# Mutations in a nanobody against acylphosphatase

The target is an acylphosphatase from unclassified Elusimicrobiota.

Target sequence: MVESCHIIFKGRVQGVGFRYTVMDIARTYPVKGFVRNLITGDVEVKVEGEKKIIEDFIKSIEKEMKRYIRKSEIDWGEYSGEFSKFEVRF

Starting nanobody, numbered sequentially along the chain: QVQLQESGGGLVQAGGSLRLSCAASGSTFSDYDMGWYRQAPGKLRELVAAIASNGRTFYADSVKGRFTISRDNAKNTVYLQMNSLKAEDTAVYYCNADLGSGGLFGAYWGQGTQVTVSS

In silico complex, binder last:
């Protein structure tokens, strides 16, 4: 079953290559969605795929960027089907 | 607000080299993450290389070991050194600037520079 997940990463997460790290990780998972910087200083990820795959994807991001992340706000929702790839959005 | 101008594109033989430049104006260069993207006809724009405001670099797998991104804060310029060029590197290359830190809003793109690799 495919699902949708919305994550806000808080901390010193901009200017440290966070978005590009997420892109590298996303290439190894069958997921679609986006990553972007928010004007609040946070990094937003919206991702769709199988739930277990999304969980592993998030764990990989948190492992790689642990020293920068103060908090991860995770919100699960219903699959939209709106994404054809995983991309940096601006 | 940032304005970006790419240069250095052109026609080059396979195996050759080019260096792309992207001059930034109108804002503090060091506050932005800088990147190079490329788009071939009929394909989606893809990330080639990026350099974060803290100096950390990233490369697409297809260009690792061949391309090098760097930045010169004194000249407000980011470079892409492209070595061992292949036909599949043919594309329009775009410079991108986006928030690295601080409160400035927006992402900025250059107009692009054509790179054509002939075999």
């Amino acid at each position: 079953m495919v699902e949708s997940c919305h994550i806000i990463f808080k901390g010193r997460v901009q200017g440290v290559g966070f978005r590009y790290t997420v892109m590298d990780i996303a290439r190894t998972y069958p997921v679609k969605g986006f990553v972007r910087n928010l004007i609040t200083g946070d990094v937003e990820v919206k991702v769709e795929g199988e739930k277990k795959i999304i969980e592993d994807f998030i764990k990989s991001i948190e492992k790689e960027m642990k020293r920068y992340i103060r908090k991860s706000e995770i919100d699960w929702g219903e699959y939209s089907g709106e994404f054809s790839k995983f991309e940096v959005r601006f | 607000q940032v304005q970006l101008q790419e240069s250095g594109g052109g026609l080059v033989q396979a195996g050759g080299s080019l260096r792309l430049s992207c001059a930034a104006s109108g804002s503090t260069f060091s506050d932005y993450d800088m990147g190079w993207y490329r788009q071939a006809p009929g394909k989606l724009r893809e990330l080639v290389a990026a350099i974060a405001s803290n100096g950390r670099t990233f490369y697409a797998d297809s260009v690792k070991g061949r391309f090098t991104i760097s930045r010169d804060n004194a000249k407000n310029t980011v470079y892409l050194q492209m070595n061992s060029l292949k036909a599949e590197d043919t594309a329009v290359y775009y410079c991108n600037a986006d928030l690295g830190s601080g409160g400035l809003f927006g992402a900025y793109w250059g107009q692009g520079t054509q790179v054509t690799v002939s075999s």

All structures and outcomes here are computed predictions, and none has been measured.

## G103F

Problem: How does G103F, in the nanobody's CDR3, compare with the starting design?

Solution: The mutant ranks higher and becomes the current lead. Neither glycine nor phenylalanine makes steady contact with the target here, but nearby binder residue F105 now reaches target N37 and L38. The benefit may be indirect, with the less flexible residue reshaping the loop.

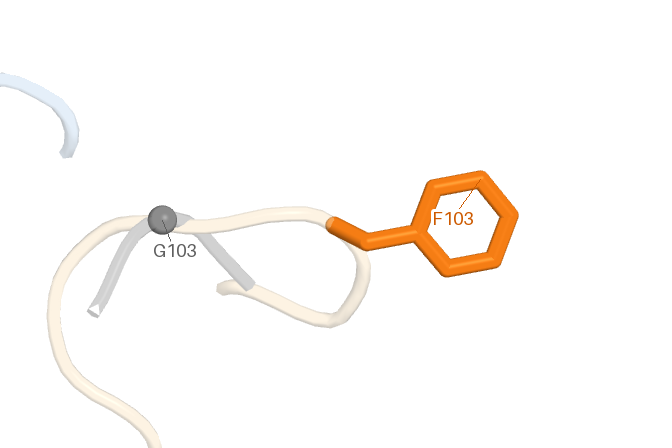
G103F, with the old binder laid onto the new pose, the old residue in gray and the new in orange; target residues, blue in close-ups, are too distant to appear. The close-ups each come from a single predicted structure, whose polar contacts are dashed; a bond that most other predictions lack is treated as absent in the text.

## D98K

Problem: What happens when D98K puts a lysine into CDR3?

Solution: It ranks far lower than the current lead, and no reliable complex is predicted. Binder D98 forms a salt bridge with target R19 and lies against F90. Lysine would put a positive charge beside that arginine, probably turning attraction into repulsion.

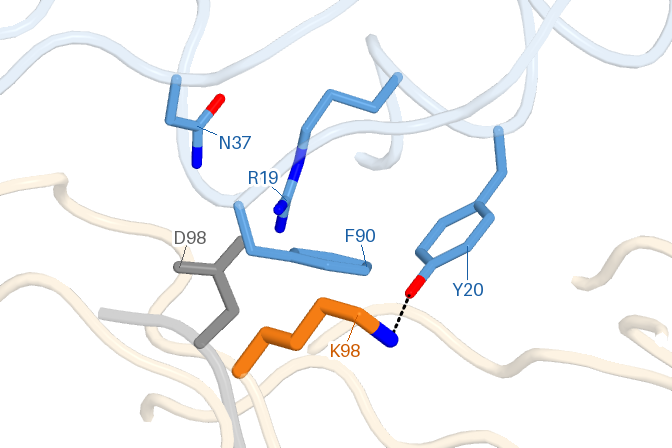
D98K with target R19, Y20, N37 and F90.

## F105S

Problem: How does the design fare when F105S swaps a CDR3 ring for a small polar group?

Solution: The ranking is about the same, and the current lead stays. Binder F105 rests against target N37, L38 and I39, whereas serine only grazes I39. The ring's contacts appear dispensable in this design.

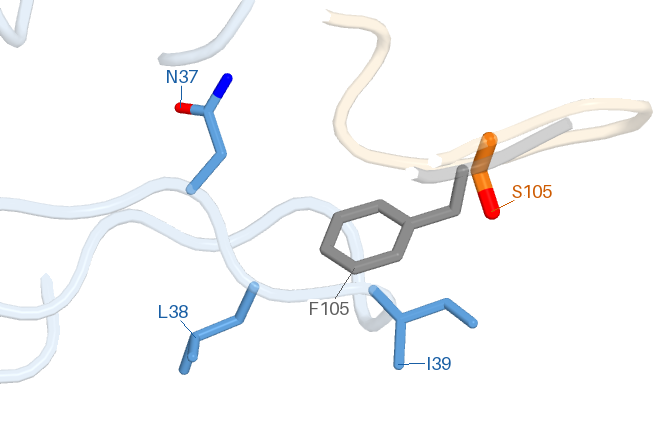
F105S with target N37, L38 and I39.

## G100A

Problem: What comes of adding a methyl group to CDR3 with G100A?

Solution: The mutant ranks about level with the current lead and is not kept. Binder G100 only brushes target Q14 and N37, while alanine settles against Q14. The methyl fits, but a small contact with a polar residue seems to add little.

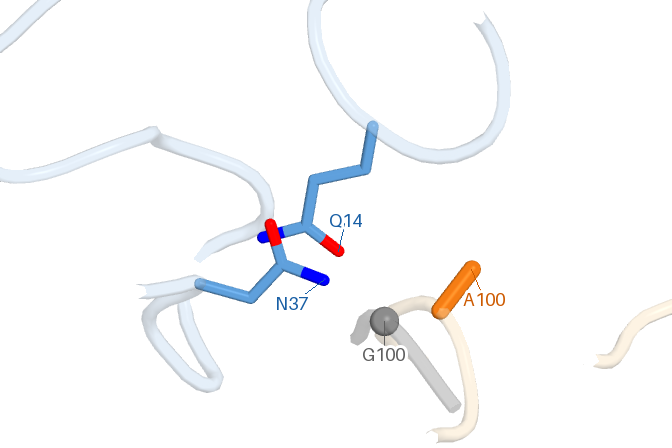
G100A with target Q14 and N37.

## S101A

Problem: What follows when S101A removes a hydroxyl from CDR3?

Solution: This mutant ranks higher, making G103F/S101A the current lead. Alanine keeps the serine's backbone hydrogen bond to target Q14, which needs no hydroxyl, but loses the contact with I39.

Elsewhere, binder A52 meets target Y20 and binder R56 gains a salt bridge with target D24. Binder L47 leaves Y20, and binder N54 loses a backbone hydrogen bond with target G15. The gain may come from this resettling, though no single contact explains it.

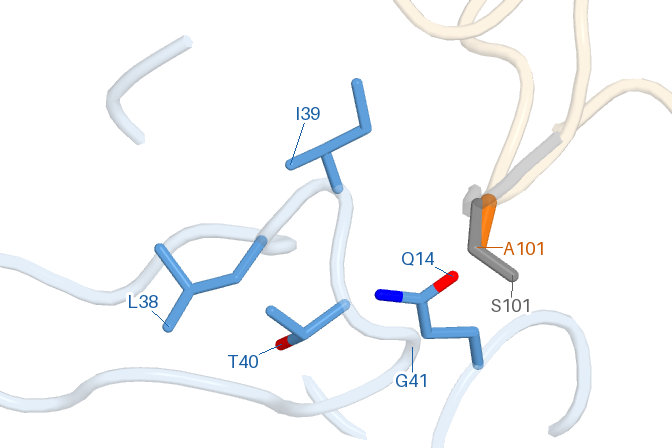
S101A with target Q14, L38, I39, T40 and G41.

## F58I

Problem: How does F58I, a change from aromatic to branched in CDR2, affect the ranking?

Solution: The design ranks far lower. In the current lead, binder F58 spreads across target helix residues Y20, M23, D24 and R27, of which isoleucine reaches only Y20 and D24. Binder A52 also loses target Y20, and binder R56 its salt bridge with target D24. A broad, flat ring probably covers this helix better than a branched chain.

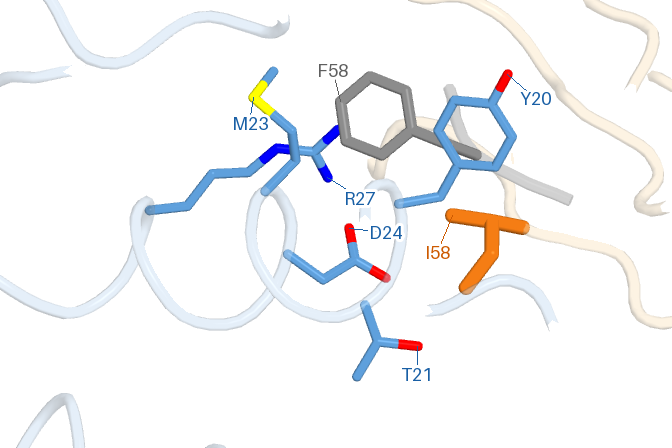
F58I with target Y20, T21, M23, D24 and R27.

## D98R

Problem: Where does D98R, an arginine in CDR3, place the design?

Solution: It ranks far below the current lead, with no dependable binding geometry. The mutation removes the carboxylate that pairs with target R19, next to F90. As with lysine, a longer, positive side chain facing that arginine is the likely cause.

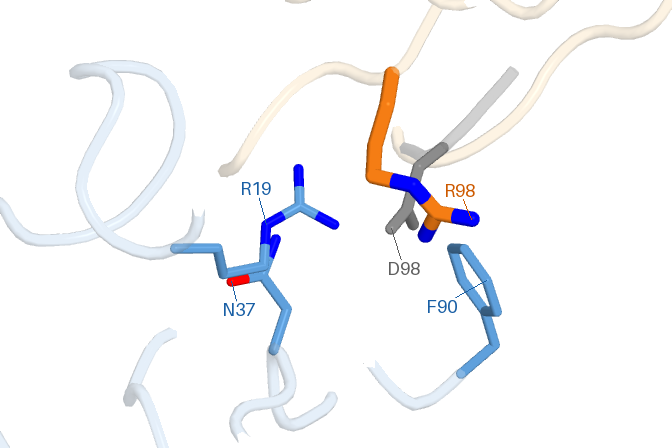
D98R with target R19, N37 and F90.

## N54T

Problem: What is the effect of N54T in CDR2?

Solution: The mutant ranks higher, and G103F/S101A/N54T becomes the current lead. Threonine still lies against target V16 but gives up the asparagine's hydrogen bond to that residue's backbone.

Binder D33 now touches target G15 and hydrogen bonds to the backbone of G17, while binder Y37 gains a hydrogen bond to target Y20. In exchange, binder A52 leaves Y20, and binder R56 loses target T21 and the salt bridge with D24. Threonine's methyl plausibly suits the valine, and the nanobody may seat better against this target loop.

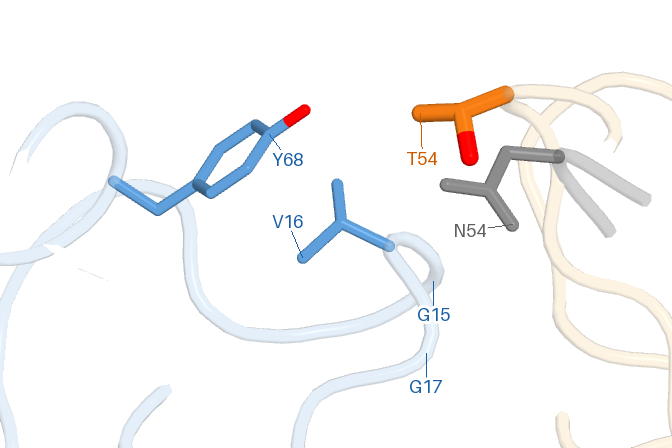
N54T with target G15, V16, G17 and Y68.

## N96F

Problem: How does the nanobody respond to N96F, near the base of CDR3?

Solution: It ranks far lower, so the current lead stands. Binder N96 only skims target Y20 and F90, and phenylalanine presses against both. Binder F58 also gains target M23 and R27.

However, binder Y37 loses its hydrogen bond to target Y20, binder A52 leaves target V16, and binder S53 loses its backbone-to-backbone hydrogen bond with target G15. The added bulk probably pushes the nanobody out of its earlier fit.

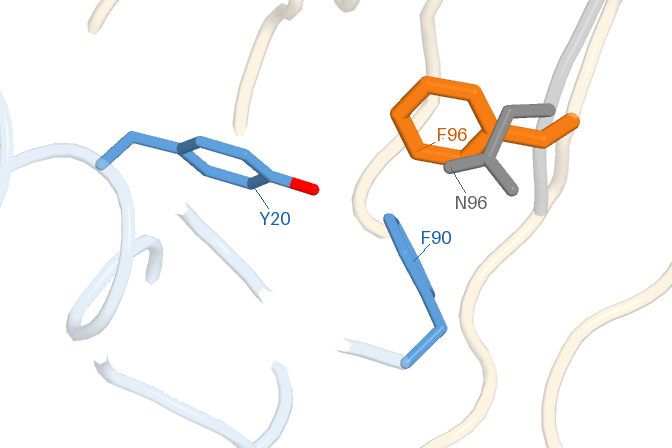
N96F with target Y20 and F90.

## F58E

Problem: What does a negative charge in CDR2, from F58E, do to the design?

Solution: The mutant ranks far lower and has no trustworthy predicted placement. In the current lead, binder F58 covers target G17, Y20 and T21. Glutamate lacks the ring's flat nonpolar face, and its charge may also sit poorly near target D24.

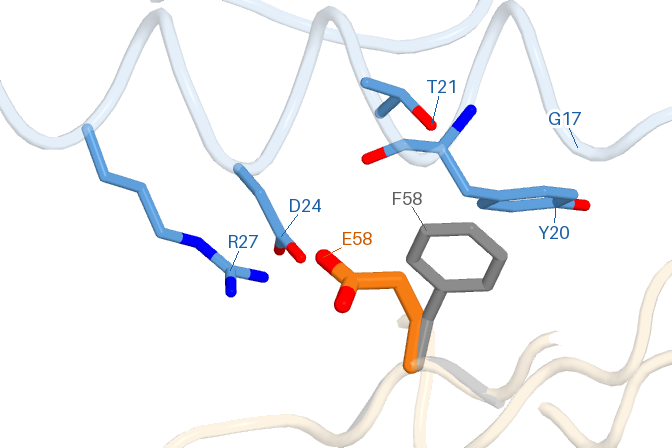
F58E laid onto the earlier design's pose, with target G17, Y20, T21, D24 and R27.

## D33N

Problem: What results when D33N turns a CDR1 acid into its amide?

Solution: The design ranks far below the current lead, and its docking becomes uncertain. Binder D33 touches target G15 and Y20, hydrogen bonds to the G17 backbone and forms a salt bridge with R19. Asparagine has nearly the same shape but is neutral, which suggests that the charge is what counts.

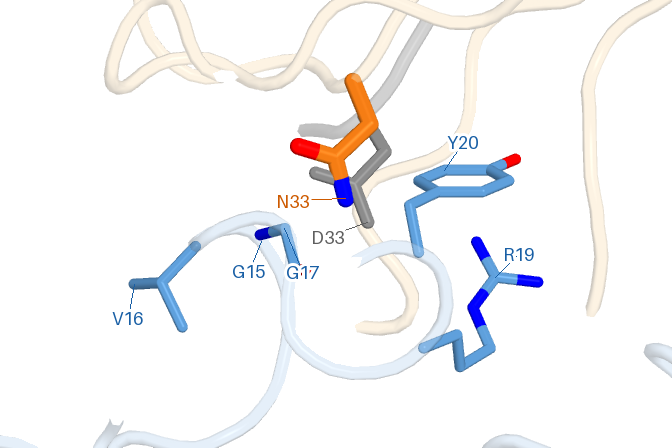
D33N with target G15, V16, G17, R19 and Y20.

## F105Y

Problem: How does F105Y, which adds a hydroxyl to a CDR3 ring, compare?

Solution: It ranks lower than the current lead. Tyrosine keeps the phenylalanine's contacts with target L38 and I39 but loses N37. That loss alone is a weak explanation, since serine gave up more in an earlier lead without dropping in rank.

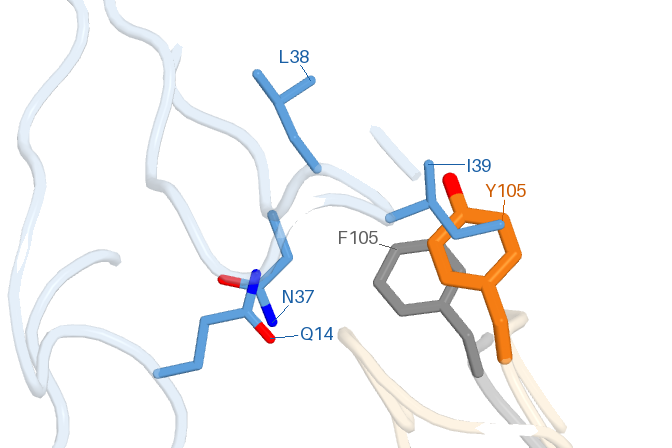
F105Y with target Q14, N37, L38 and I39.

## D33L

Problem: Where does the design land with D33L, a nonpolar residue in CDR1?

Solution: It ranks far lower. Leucine touches only target Y20, losing the aspartate's contact with G15, hydrogen bond to G17 and salt bridge with R19. Together with D33N, this suggests that the site needs a carboxylate, which similar size cannot replace.

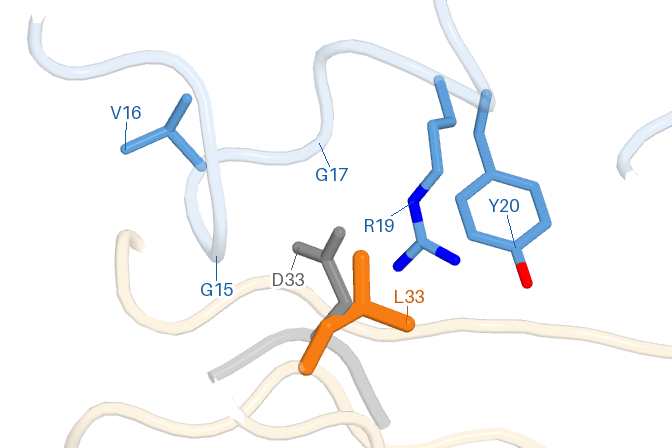
D33L with target G15, V16, G17, R19 and Y20.

## Y59D

Problem: What happens with Y59D, at the far end of CDR2?

Solution: The mutant ranks lower and is set aside. Binder Y59 has only marginal contact with target R27, whereas D59 hydrogen bonds to it through the binder's backbone. Binder R56 also gains target T21. These additions do not explain the drop, though the tyrosine may help support the nanobody's own fold.

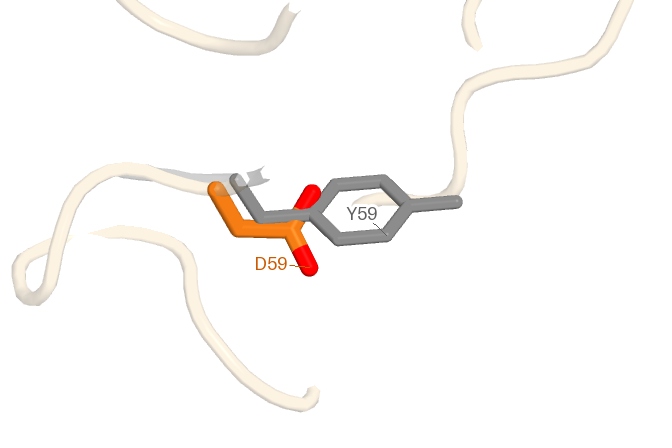
Y59D, with no target residue close enough to be drawn.

## F58V

Problem: How does the small branched side chain of F58V fare in CDR2?

Solution: This mutant ranks far below the current lead. Valine touches target Y20 and D24 in place of the ring's G17, Y20 and T21, and binder L47 picks up target M23. Like isoleucine and glutamate, valine presumably cannot supply the broad surface that suits this helix.

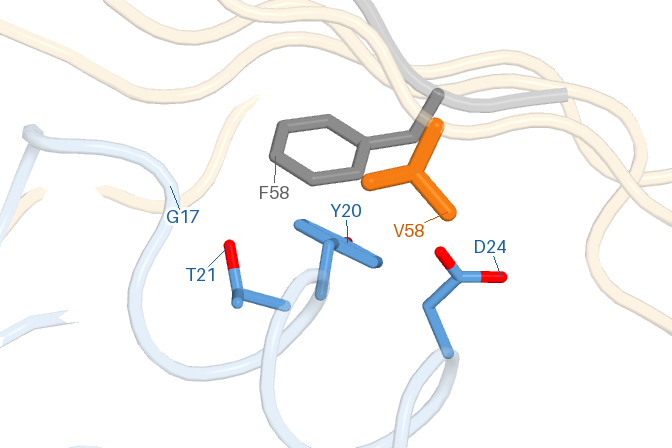
F58V with target G17, Y20, T21 and D24.

## F105L

Problem: What does F105L, an aliphatic replacement in CDR3, bring?

Solution: It ranks lower, and the current lead is unchanged. Leucine keeps target I39 but loses the ring's contacts with N37 and L38. Given serine's neutral result, contact area does not account for the pattern at this position, although serine was tried before S101A/N54T.

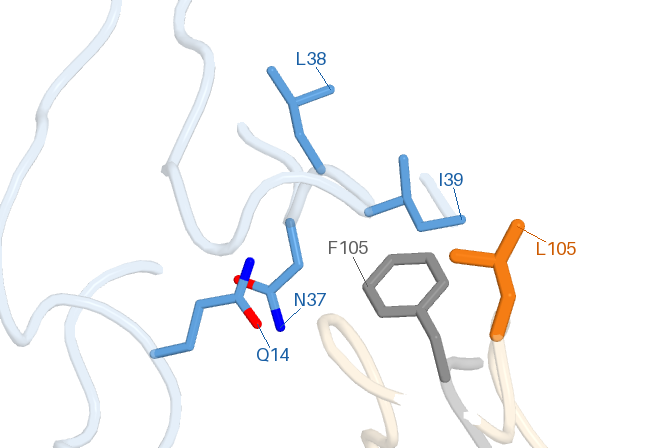
F105L with target Q14, N37, L38 and I39.

## G103F/S101A/N54T

The best design carries G103F/S101A/N54T. It ranks far higher than the start, and its interface is predicted with confidence.

Final sequence: QVQLQESGGGLVQAGGSLRLSCAASGSTFSDYDMGWYRQAPGKLRELVAAIASTGRTFYADSVKGRFTISRDNAKNTVYLQMNSLKAEDTAVYYCNADLGAGFLFGAYWGQGTQVTVSS

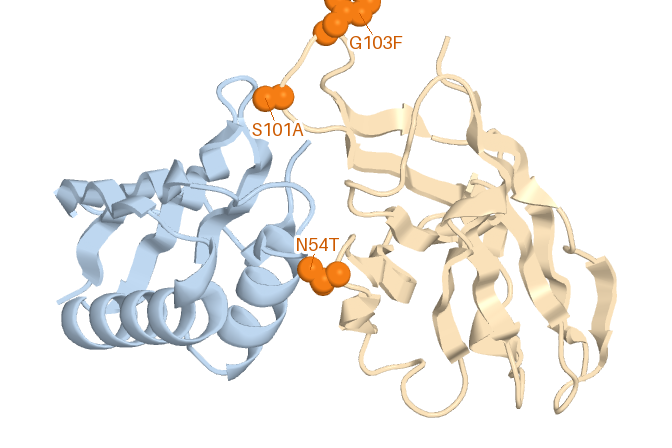
The whole final complex, with the target in pale blue, the binder in pale orange and the side chains that differ from the start as orange spheres.

## What this target wants from a binder

The predictions favor aspartates at binder positions 33 and 98, both paired with target R19, with D33 also bonding to the target's G17 backbone. They favor phenylalanine at binder position 58, lying over target G17, Y20 and T21.

In the modelled complex, binder Y37, L47 and A50 also surround target Y20, while binder Y37, A107 and W109 meet target F90. Binder A52 and S53 hold the target loop at V16 and G15, and binder R56 pairs with target E64. These positions are not varied, so their importance is inferred from contacts alone.

Around this core, the predictions prefer binder T54 against target V16, A101 with its backbone bond to target Q14, and F103, which probably acts through loop shape. Binder F105 outranks tyrosine and leucine, although serine matches it in an earlier lead.

The predictions disfavor neutral replacements at binder position 33, positive charge at 98, branched or acidic side chains at 58, a bulky ring at 96 and aspartate at 59. A new contact is not enough to raise predicted affinity, and all the mutations carried forward appear to work partly by adjusting how other residues meet the target.